# Designing a Minibinder for a DUF5808 Domain Protein

The surface covered by the binder was a largely hydrophobic helix and nearby loops, bordered by arginines. It belonged to a DUF5808 domain-containing protein from a Chloroflexota bacterium, and the 90-residue minibinder met it with its first and third helices.

Target sequence: MRMAVIGAFAGAIYTELRKPPEQRTWHGKLLGVVPYDFRMPSLEKLRQAYWNPHSPKIFTDRPLGVGWAVNIPTVLRRLGVRSEMTKGR

Starting binder: PDKILIKALKKVVKIIKKAINGSKKERIKAVKKAFKILDKAQKEIFKELDKEAKKEKDKKKKKRIKKEKQNIYNIFFHMRVFVYEVLMHN

Here is the predicted structure of the unmutated complex.
Amino acid sequence: MRMAVIGAFAGAIYTELRKPPEQRTWHGKLLGVVPYDFRMPSLEKLRQAYWNPHSPKIFTDRPLGVGWAVNIPTVLRRLGVRSEMTKGR
Amino acid sequence: PDKILIKALKKVVKIIKKAINGSKKERIKAVKKAFKILDKAQKEIFKELDKEAKKEKDKKKKKRIKKEKQNIYNIFFHMRVFVYEVLMHN
């Protein structure tokens, strides 16, 4: 697991470095699948990734580095919310 | 600046690989070592870009150099976050 994460991080940087400098955006998808974003995160991007109650998406692009984030309000809505959340571990 | 970034990334990955299964003390030492490498590389890249910007008279190329500096700042921020997370998560 951790070696794959190291490889994905390095691979995302190399994906941008292989491009001519004028074509580098420093965000995109590794191998067309794994999102990466090396831009500076904003509060709005963090909110859209982790707390966007107006979106039906559970999995969002991670605003910090490589991989995915989870949109918490949509997960809670889809799990039937309070009765499921109150049963302990 | 690509060469400096690649060298720094290779050194940091090597440090992470050596320390990731080590003790907490070893992982903290590795984070500090990696941050020193990243700081030195970032300063070196900025020196090169600043020199290039001073020589450049084309307004469009100066703007591109400024954007490249911002990209370098952002990339090194994410590398520091990644080093910390991967080594100190436990």
């Amino acid at each position: 697991m951790r070696m794959a994460v190291i490889g994905a991080f390095a691979g995302a940087i190399y994906t941008e470095l292989r491009k001519p400098p004028e074509q580098r955006t420093w965000h995109g998808k590794l191998l067309g699948v794994v999102p990466y974003d090396f831009r500076m995160p904003s509060l709005e991007k963090l909110r859209q990734a982790y707390w966007n109650p107006h979106s039906p998406k559970i999995f969002t692009d991670r605003p910090l580095g490589v991989g995915w984030a989870v949109n918490i309000p949509t997960v809670l809505r889809r799990l039937g919310v309070r009765s499921e959340m109150t049963k302990g571990r | 600046p690509d060469k400096i970034l690649i060298k720094a990334l290779k050194k940091v990955v090597k440090i992470i690989k050596k320390a990731i299964n080590g003790s907490k003390k070893e992982r903290i030492k590795a984070v500090k070592k990696a941050f020193k490498i990243l700081d030195k590389a970032q300063k070196e890249i900025f020196k090169e870009l600043d020199k290039e910007a001073k020589k450049e008279k084309d307004k469009k190329k100066k703007k591109r150099i400024k954007k490249e500096k911002q990209n370098i700042y952002n990339i090194f921020f994410h590398m520091r976050v990644f080093v910390y997370e991967v080594l100190m998560h436990n």

All structures, and all verdicts on whether binding rose, fell or held, came from computation rather than experiment. Each mutant was built on and compared with the reference, the best design up to that point. Mutations always refer to the binder.

## 1. Mutant I16P/N71G/N90Y

Binder Ile16 lay against target Ile6, Asn71 against target Trp26, and Asn90 grazed target Arg2. The mutant was evaluated for binding, and the prediction was unfavorable.

Tyr90 made a backbone hydrogen bond with target Arg2, but Pro16 hardly reached Ile6 and Gly71 left Trp26. Proline and glycine also tend to destabilize helices, so either could have contributed.

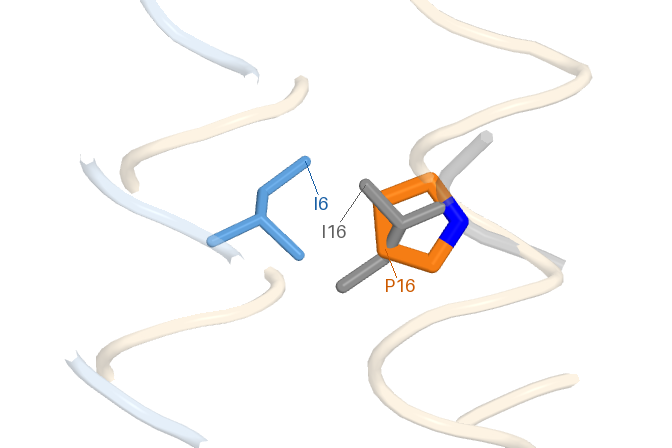
I16P is shown beside target Ile6, with the old side chain gray, the new one orange and the target blue. The close-ups each come from a single predicted structure, whose polar contacts are dashed; the text follows the consensus of the predictions, so the two can differ.

## 2. Mutant I6F

Binder Ile6 rested on target Tyr14 and Leu17. Relative to the reference, I6F was predicted to give an equivalent binder.

Phe6 kept both partners, suggesting that this patch had room for a ring but no need of one.

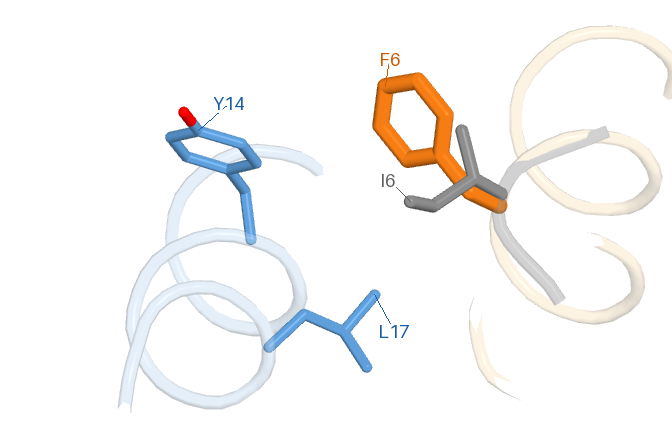
I6F is shown with target Tyr14 and Leu17.

## 3. Mutant K10W/V13W/K17I

Binder Lys10 brushed target Tyr14, while Val13 met target Ile6 and Lys17 met target Met3. In the model, these mutations seemed to diminish affinity.

Trp10 found no lasting partner, Ile17 stayed on Met3, and Trp13 spread across target Ile6, Gly7 and Ala10. Binder Ile6 lost target Tyr14, so the added bulk may have disturbed the fit between the helices.

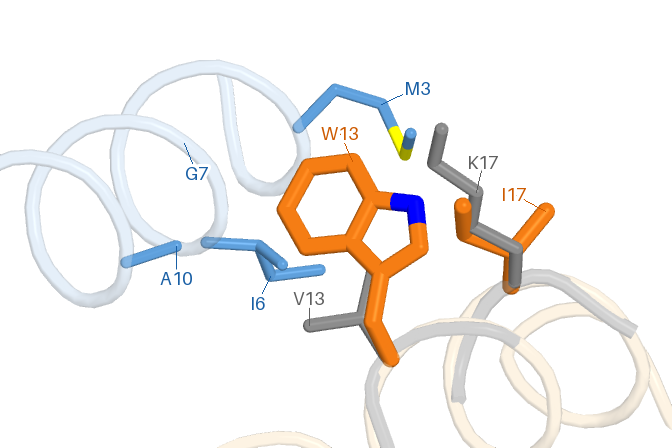
V13W and K17I are shown with target Met3, Ile6, Gly7 and Ala10.

## 4. Mutant H78N

Binder His78, in helix 3, hydrogen-bonded to the backbone of target Phe38 and Arg39 and leaned on Phe38 and Leu64. The computed call on H78N was strongly favorable, and it became the reference.

Asn78 bonded to the backbone of target Phe38 and Gly65, kept the hydrophobic contacts and added target Phe9. A compact amide can both donate and accept hydrogen bonds, and it probably fitted between these backbone segments better than the imidazole ring.

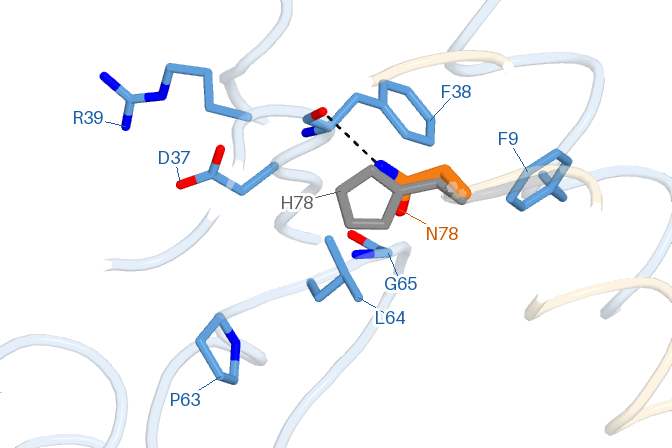
H78N is shown among target Phe9, Phe38, Arg39, Leu64 and Gly65.

## 5. Mutant L5F/F77Y/E85Q

Binder Leu5 touched target Leu17, Phe77 covered target Met40 and Leu64, and Glu85 formed a salt bridge with target Arg62. The mutant was modelled as a far poorer binder than the reference.

Phe5 added target Ile13 and Trp26, but Tyr77 lost Met40 and uncharged Gln85 lost Arg62. Helix 1 also gave up contacts with target Ile6 and Ala10. Crowding and the missing salt bridge were both plausible causes.

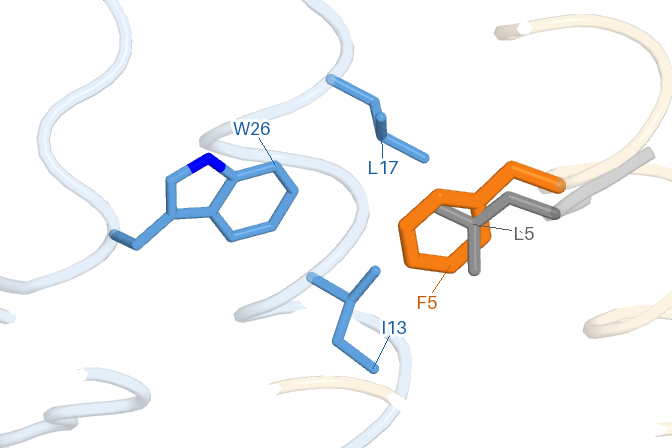
L5F is shown with target Ile13, Leu17 and Trp26.

## 6. Mutant F82M

Binder Phe82 sat against Val5, Ile6 and Phe9 of the target helix. F82M was predicted to diminish affinity.

Met82 retained only Phe9. Its slender, flexible chain apparently covered this hydrophobic patch less well than the ring.

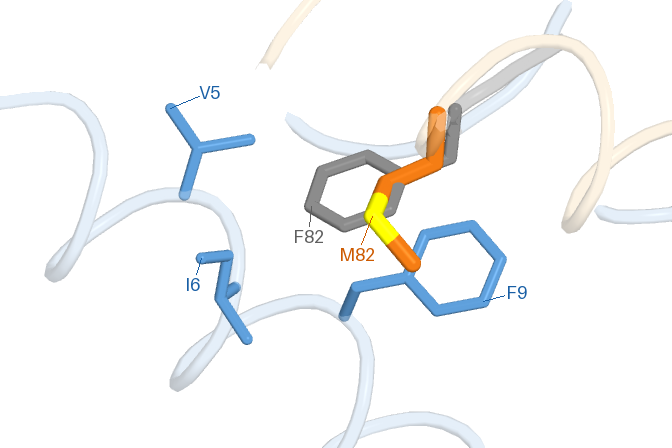
F82M is shown with target Val5, Ile6 and Phe9.

## 7. Mutant I20M

Binder Ile20, at the end of helix 1, contacted target Arg2 and made a backbone hydrogen bond with it. The computed verdict on I20M was neutral.

Met20 kept both interactions and reached target Met3, an extra contact that perhaps mattered little at the rim.

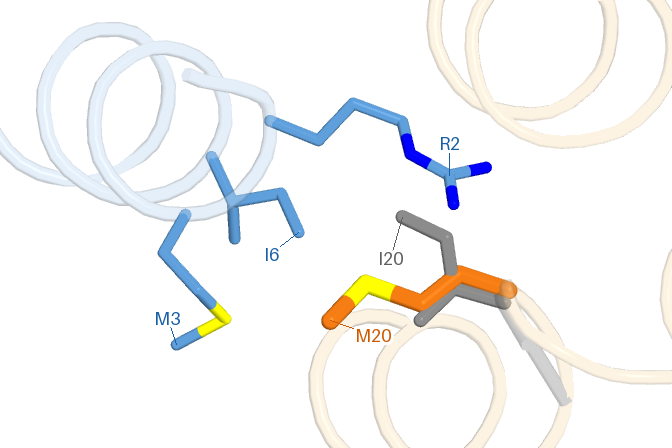
I20M is shown with target Arg2, Met3 and Ile6.

## 8. Mutant M79L

Binder Met79 lay against target Phe9 and Ile13. Compared with the reference, M79L was expected to make a poorer binder.

Leu79 kept the same partners, although neighboring Asn78 lost target Phe9. Leucine's branch may have fitted awkwardly, but the contacts offered no firm explanation.

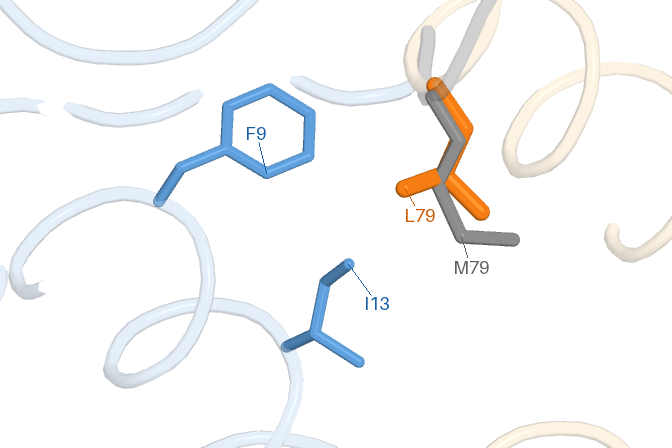
M79L is shown with target Phe9 and Ile13.

## 9. Mutant F82I

Binder Phe82 spanned target Val5, Ile6 and Phe9. In the prediction, F82I seemed to leave affinity intact.

Unlike methionine, isoleucine preserved the whole set. Hydrophobic coverage of the patch therefore appeared to matter more than aromaticity.

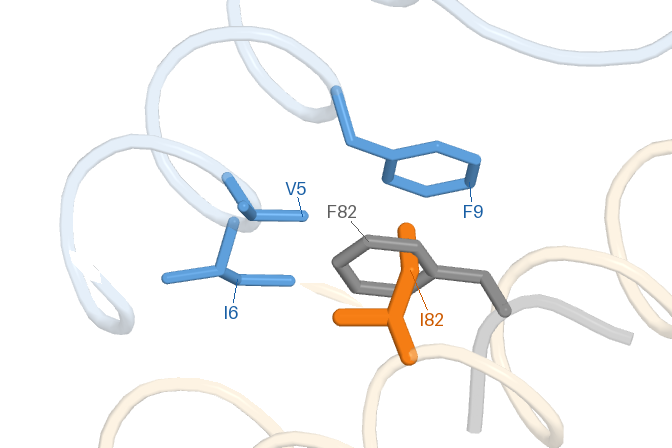
F82I is shown with target Val5, Ile6 and Phe9.

## 10. Mutant L5V/I20M/N71D

Binder Leu5 contacted target Leu17, Ile20 target Arg2, and Asn71 target Trp26. The computed call was favorable, and this mutant, still carrying Asn78, became the reference.

Val5 only skimmed Leu17, Met20 traded Arg2 for target Met3, and Asp71 remained on Trp26. Binder Leu9 gained target Phe9. The smaller valine may have let helix 1 settle, or the aspartate may have suited nearby arginines, though no new salt bridge appeared. I20M alone had been neutral, and neither other mutation was isolated.

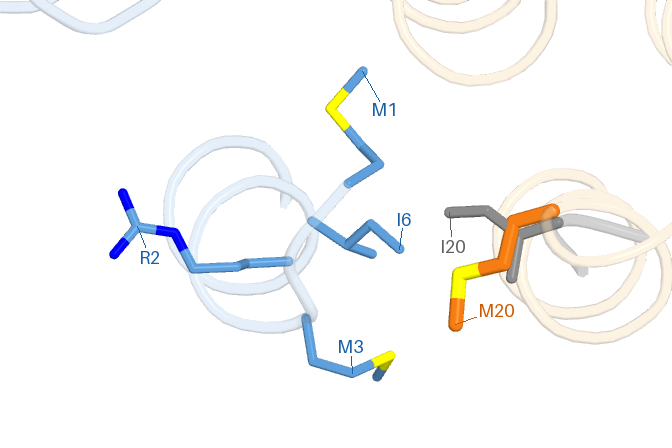
I20M is shown with target Met1, Arg2, Met3 and Ile6.

## 11. Mutant V86Q

Binder Val86 had no persistent contact with the target. V86Q was predicted to bind about as well as the reference.

Gln86 made a backbone hydrogen bond with target Arg2, while binder Met20 lost target Met3, possibly an even exchange.

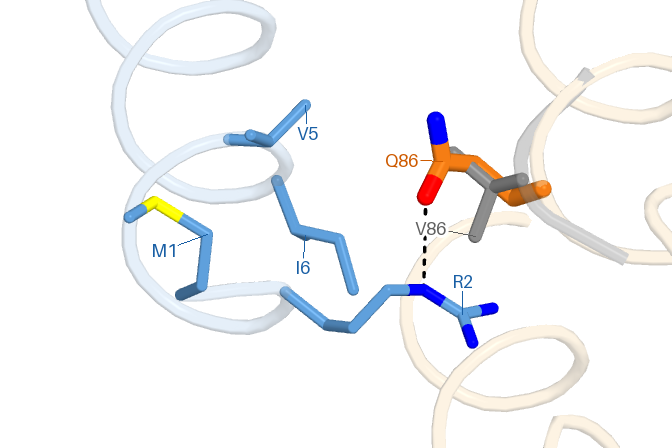
V86Q is shown with target Met1, Arg2, Val5 and Ile6.

## 12. Mutant N90S

The binder's last residue, Asn90, had no regular partner on the target. N90S seemed to leave the modelled affinity unchanged.

Ser90 hydrogen-bonded to target Arg2, but a bond at a chain end competes with water and probably added little.

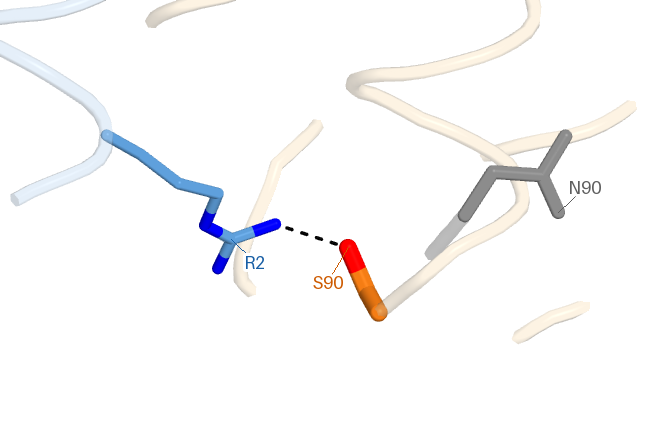
N90S is shown with target Arg2, the old binder overlaid on the new pose.

## 13. Mutant V13F/N74D/N78M

Binder Val13 touched target Ile6, and Asn74 lightly met target Phe38, Arg39 and Met40. Asn78 held the backbone of target Phe38 and Gly65. The predicted effect on binding was strongly unfavorable.

The binder could not be placed reliably, so no new contacts could be read. Methionine lacks the amide that made those backbone bonds, and Phe13 added bulk against the target helix, but neither could be blamed alone.

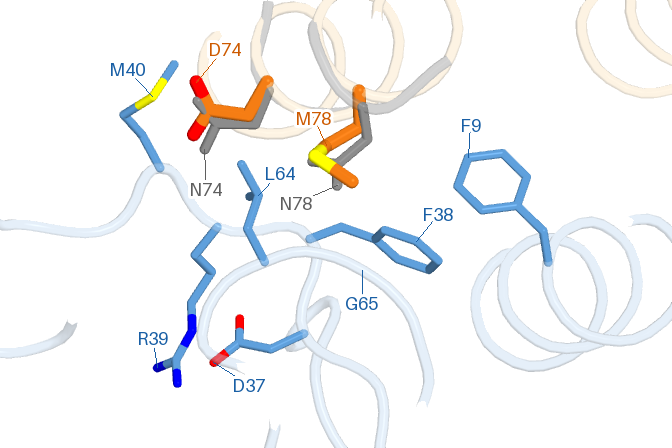
N78M and N74D are shown with target Phe9, Phe38, Arg39, Met40, Leu64 and Gly65.

## 14. Mutant K36R

Binder Lys36, in helix 2, lay away from the target. K36R gave a binder predicted to match the reference.

Arg36 also stayed clear of the target, and it preserved the positive charge.

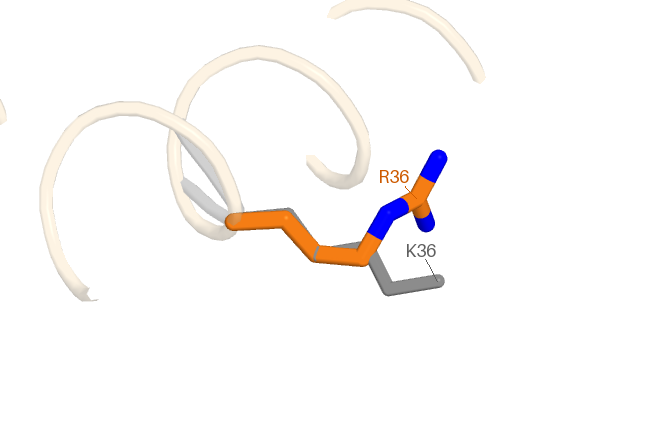
K36R is shown with no target residue near enough to draw.

## 15. Mutant K17I/I72F/V86Q

Binder Lys17 rested on target Met3, whereas Ile72 and Val86 had no stable target contacts. The computed affinity appeared intact.

Ile17 kept Met3, Phe72 stayed unengaged, and Gln86 again made a backbone bond with target Arg2. Isoleucine presumably replaced the nonpolar stem of lysine adequately, which pointed toward the tryptophans as the problem in mutant 3.

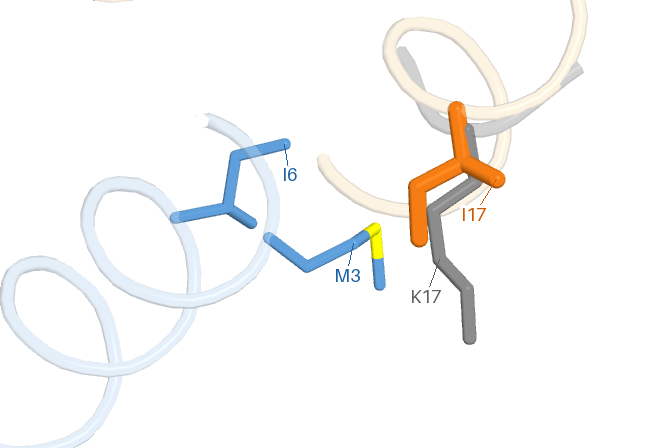
K17I is shown with target Met3 and Ile6.

## 16. Mutant F35W/I72F/N78H

Binder Phe35 and Ile72 did not engage the target, while Asn78 bridged the backbone of target Phe38 and Gly65 beside Phe9 and Leu64. The computed assessment was strongly unfavorable.

Neither new aromatic at 35 or 72 engaged the target. His78 returned to the Phe38 and Arg39 backbone, abandoning Gly65 and Phe9. This reversal of mutant 4 was the likeliest cause, although Trp35 might also have strained the binder's fold.

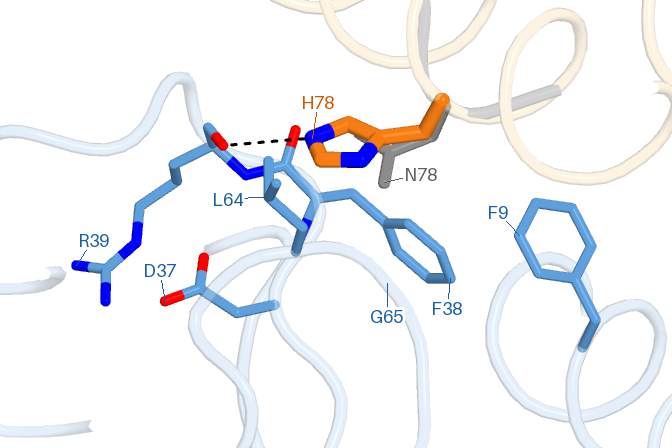
N78H is shown among target Phe9, Phe38, Arg39, Leu64 and Gly65.

## 17. Mutant E52K/I75L/V86Q

Binder Ile75 lay on target Trp26, while Glu52 and Val86 lacked consistent target partners. The mutant was modelled as equivalent to the reference.

Lys52 remained unengaged, Gln86 grazed target Val5 and Ile6, and Leu75 added target Ile13 and Phe38. Binder Leu9 and Asn78 both lost target Phe9, so gains and losses may have cancelled.

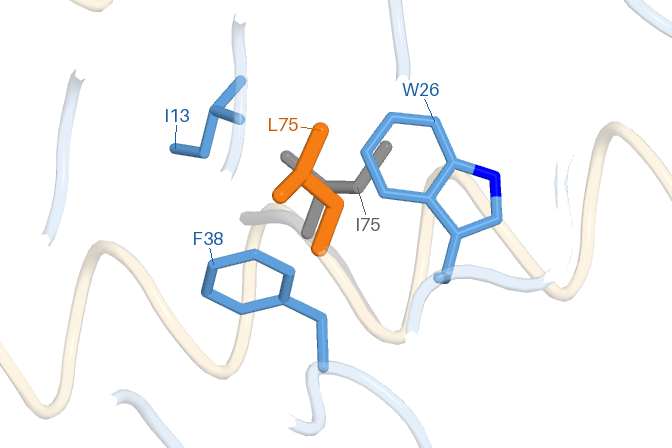
I75L is shown with target Ile13, Trp26 and Phe38.

## What the Target Asked of a Binder

The best design was mutant 10, carrying L5V/I20M/N71D/H78N. It was predicted to bind far better than the starting design, with a confidently modelled interface.

Final binder: PDKIVIKALKKVVKIIKKAMNGSKKERIKAVKKAFKILDKAQKEIFKELDKEAKKEKDKKKKKRIKKEKQDIYNIFFNMRVFVYEVLMHN

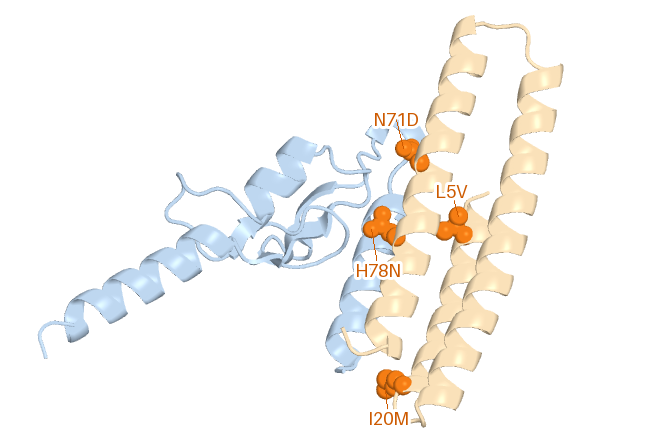
The final complex shows the target in pale blue, the binder in pale orange and the mutated side chains as orange spheres.

Above all, the predictions favored asparagine at binder position 78, bonding to the backbone of target Phe38 and Gly65. Around it they favored methionine over leucine at 79, against target Phe9, and phenylalanine or isoleucine at 82, covering target Val5, Ile6 and Phe9.

Hydrophobic binder residues at 6, 9, 13 and 16 lined the target helix, while Ile75 met target Trp26 and Tyr73 and Phe77 met target Met40. Binder Asp2 and Glu85 paired with target Arg24 and Arg62, though neither salt bridge was tested alone. Val5, Met20 and Asp71 were favored only as a set.

The predictions argued against histidine at 78 and methionine at 82. With less certainty, since these came in combinations, they disfavored methionine at 78, large aromatics at 5 and 13, proline or glycine in the contacting helices, and loss of the charge at 85. Extra hydrogen bonds to target Arg2 brought no predicted gain.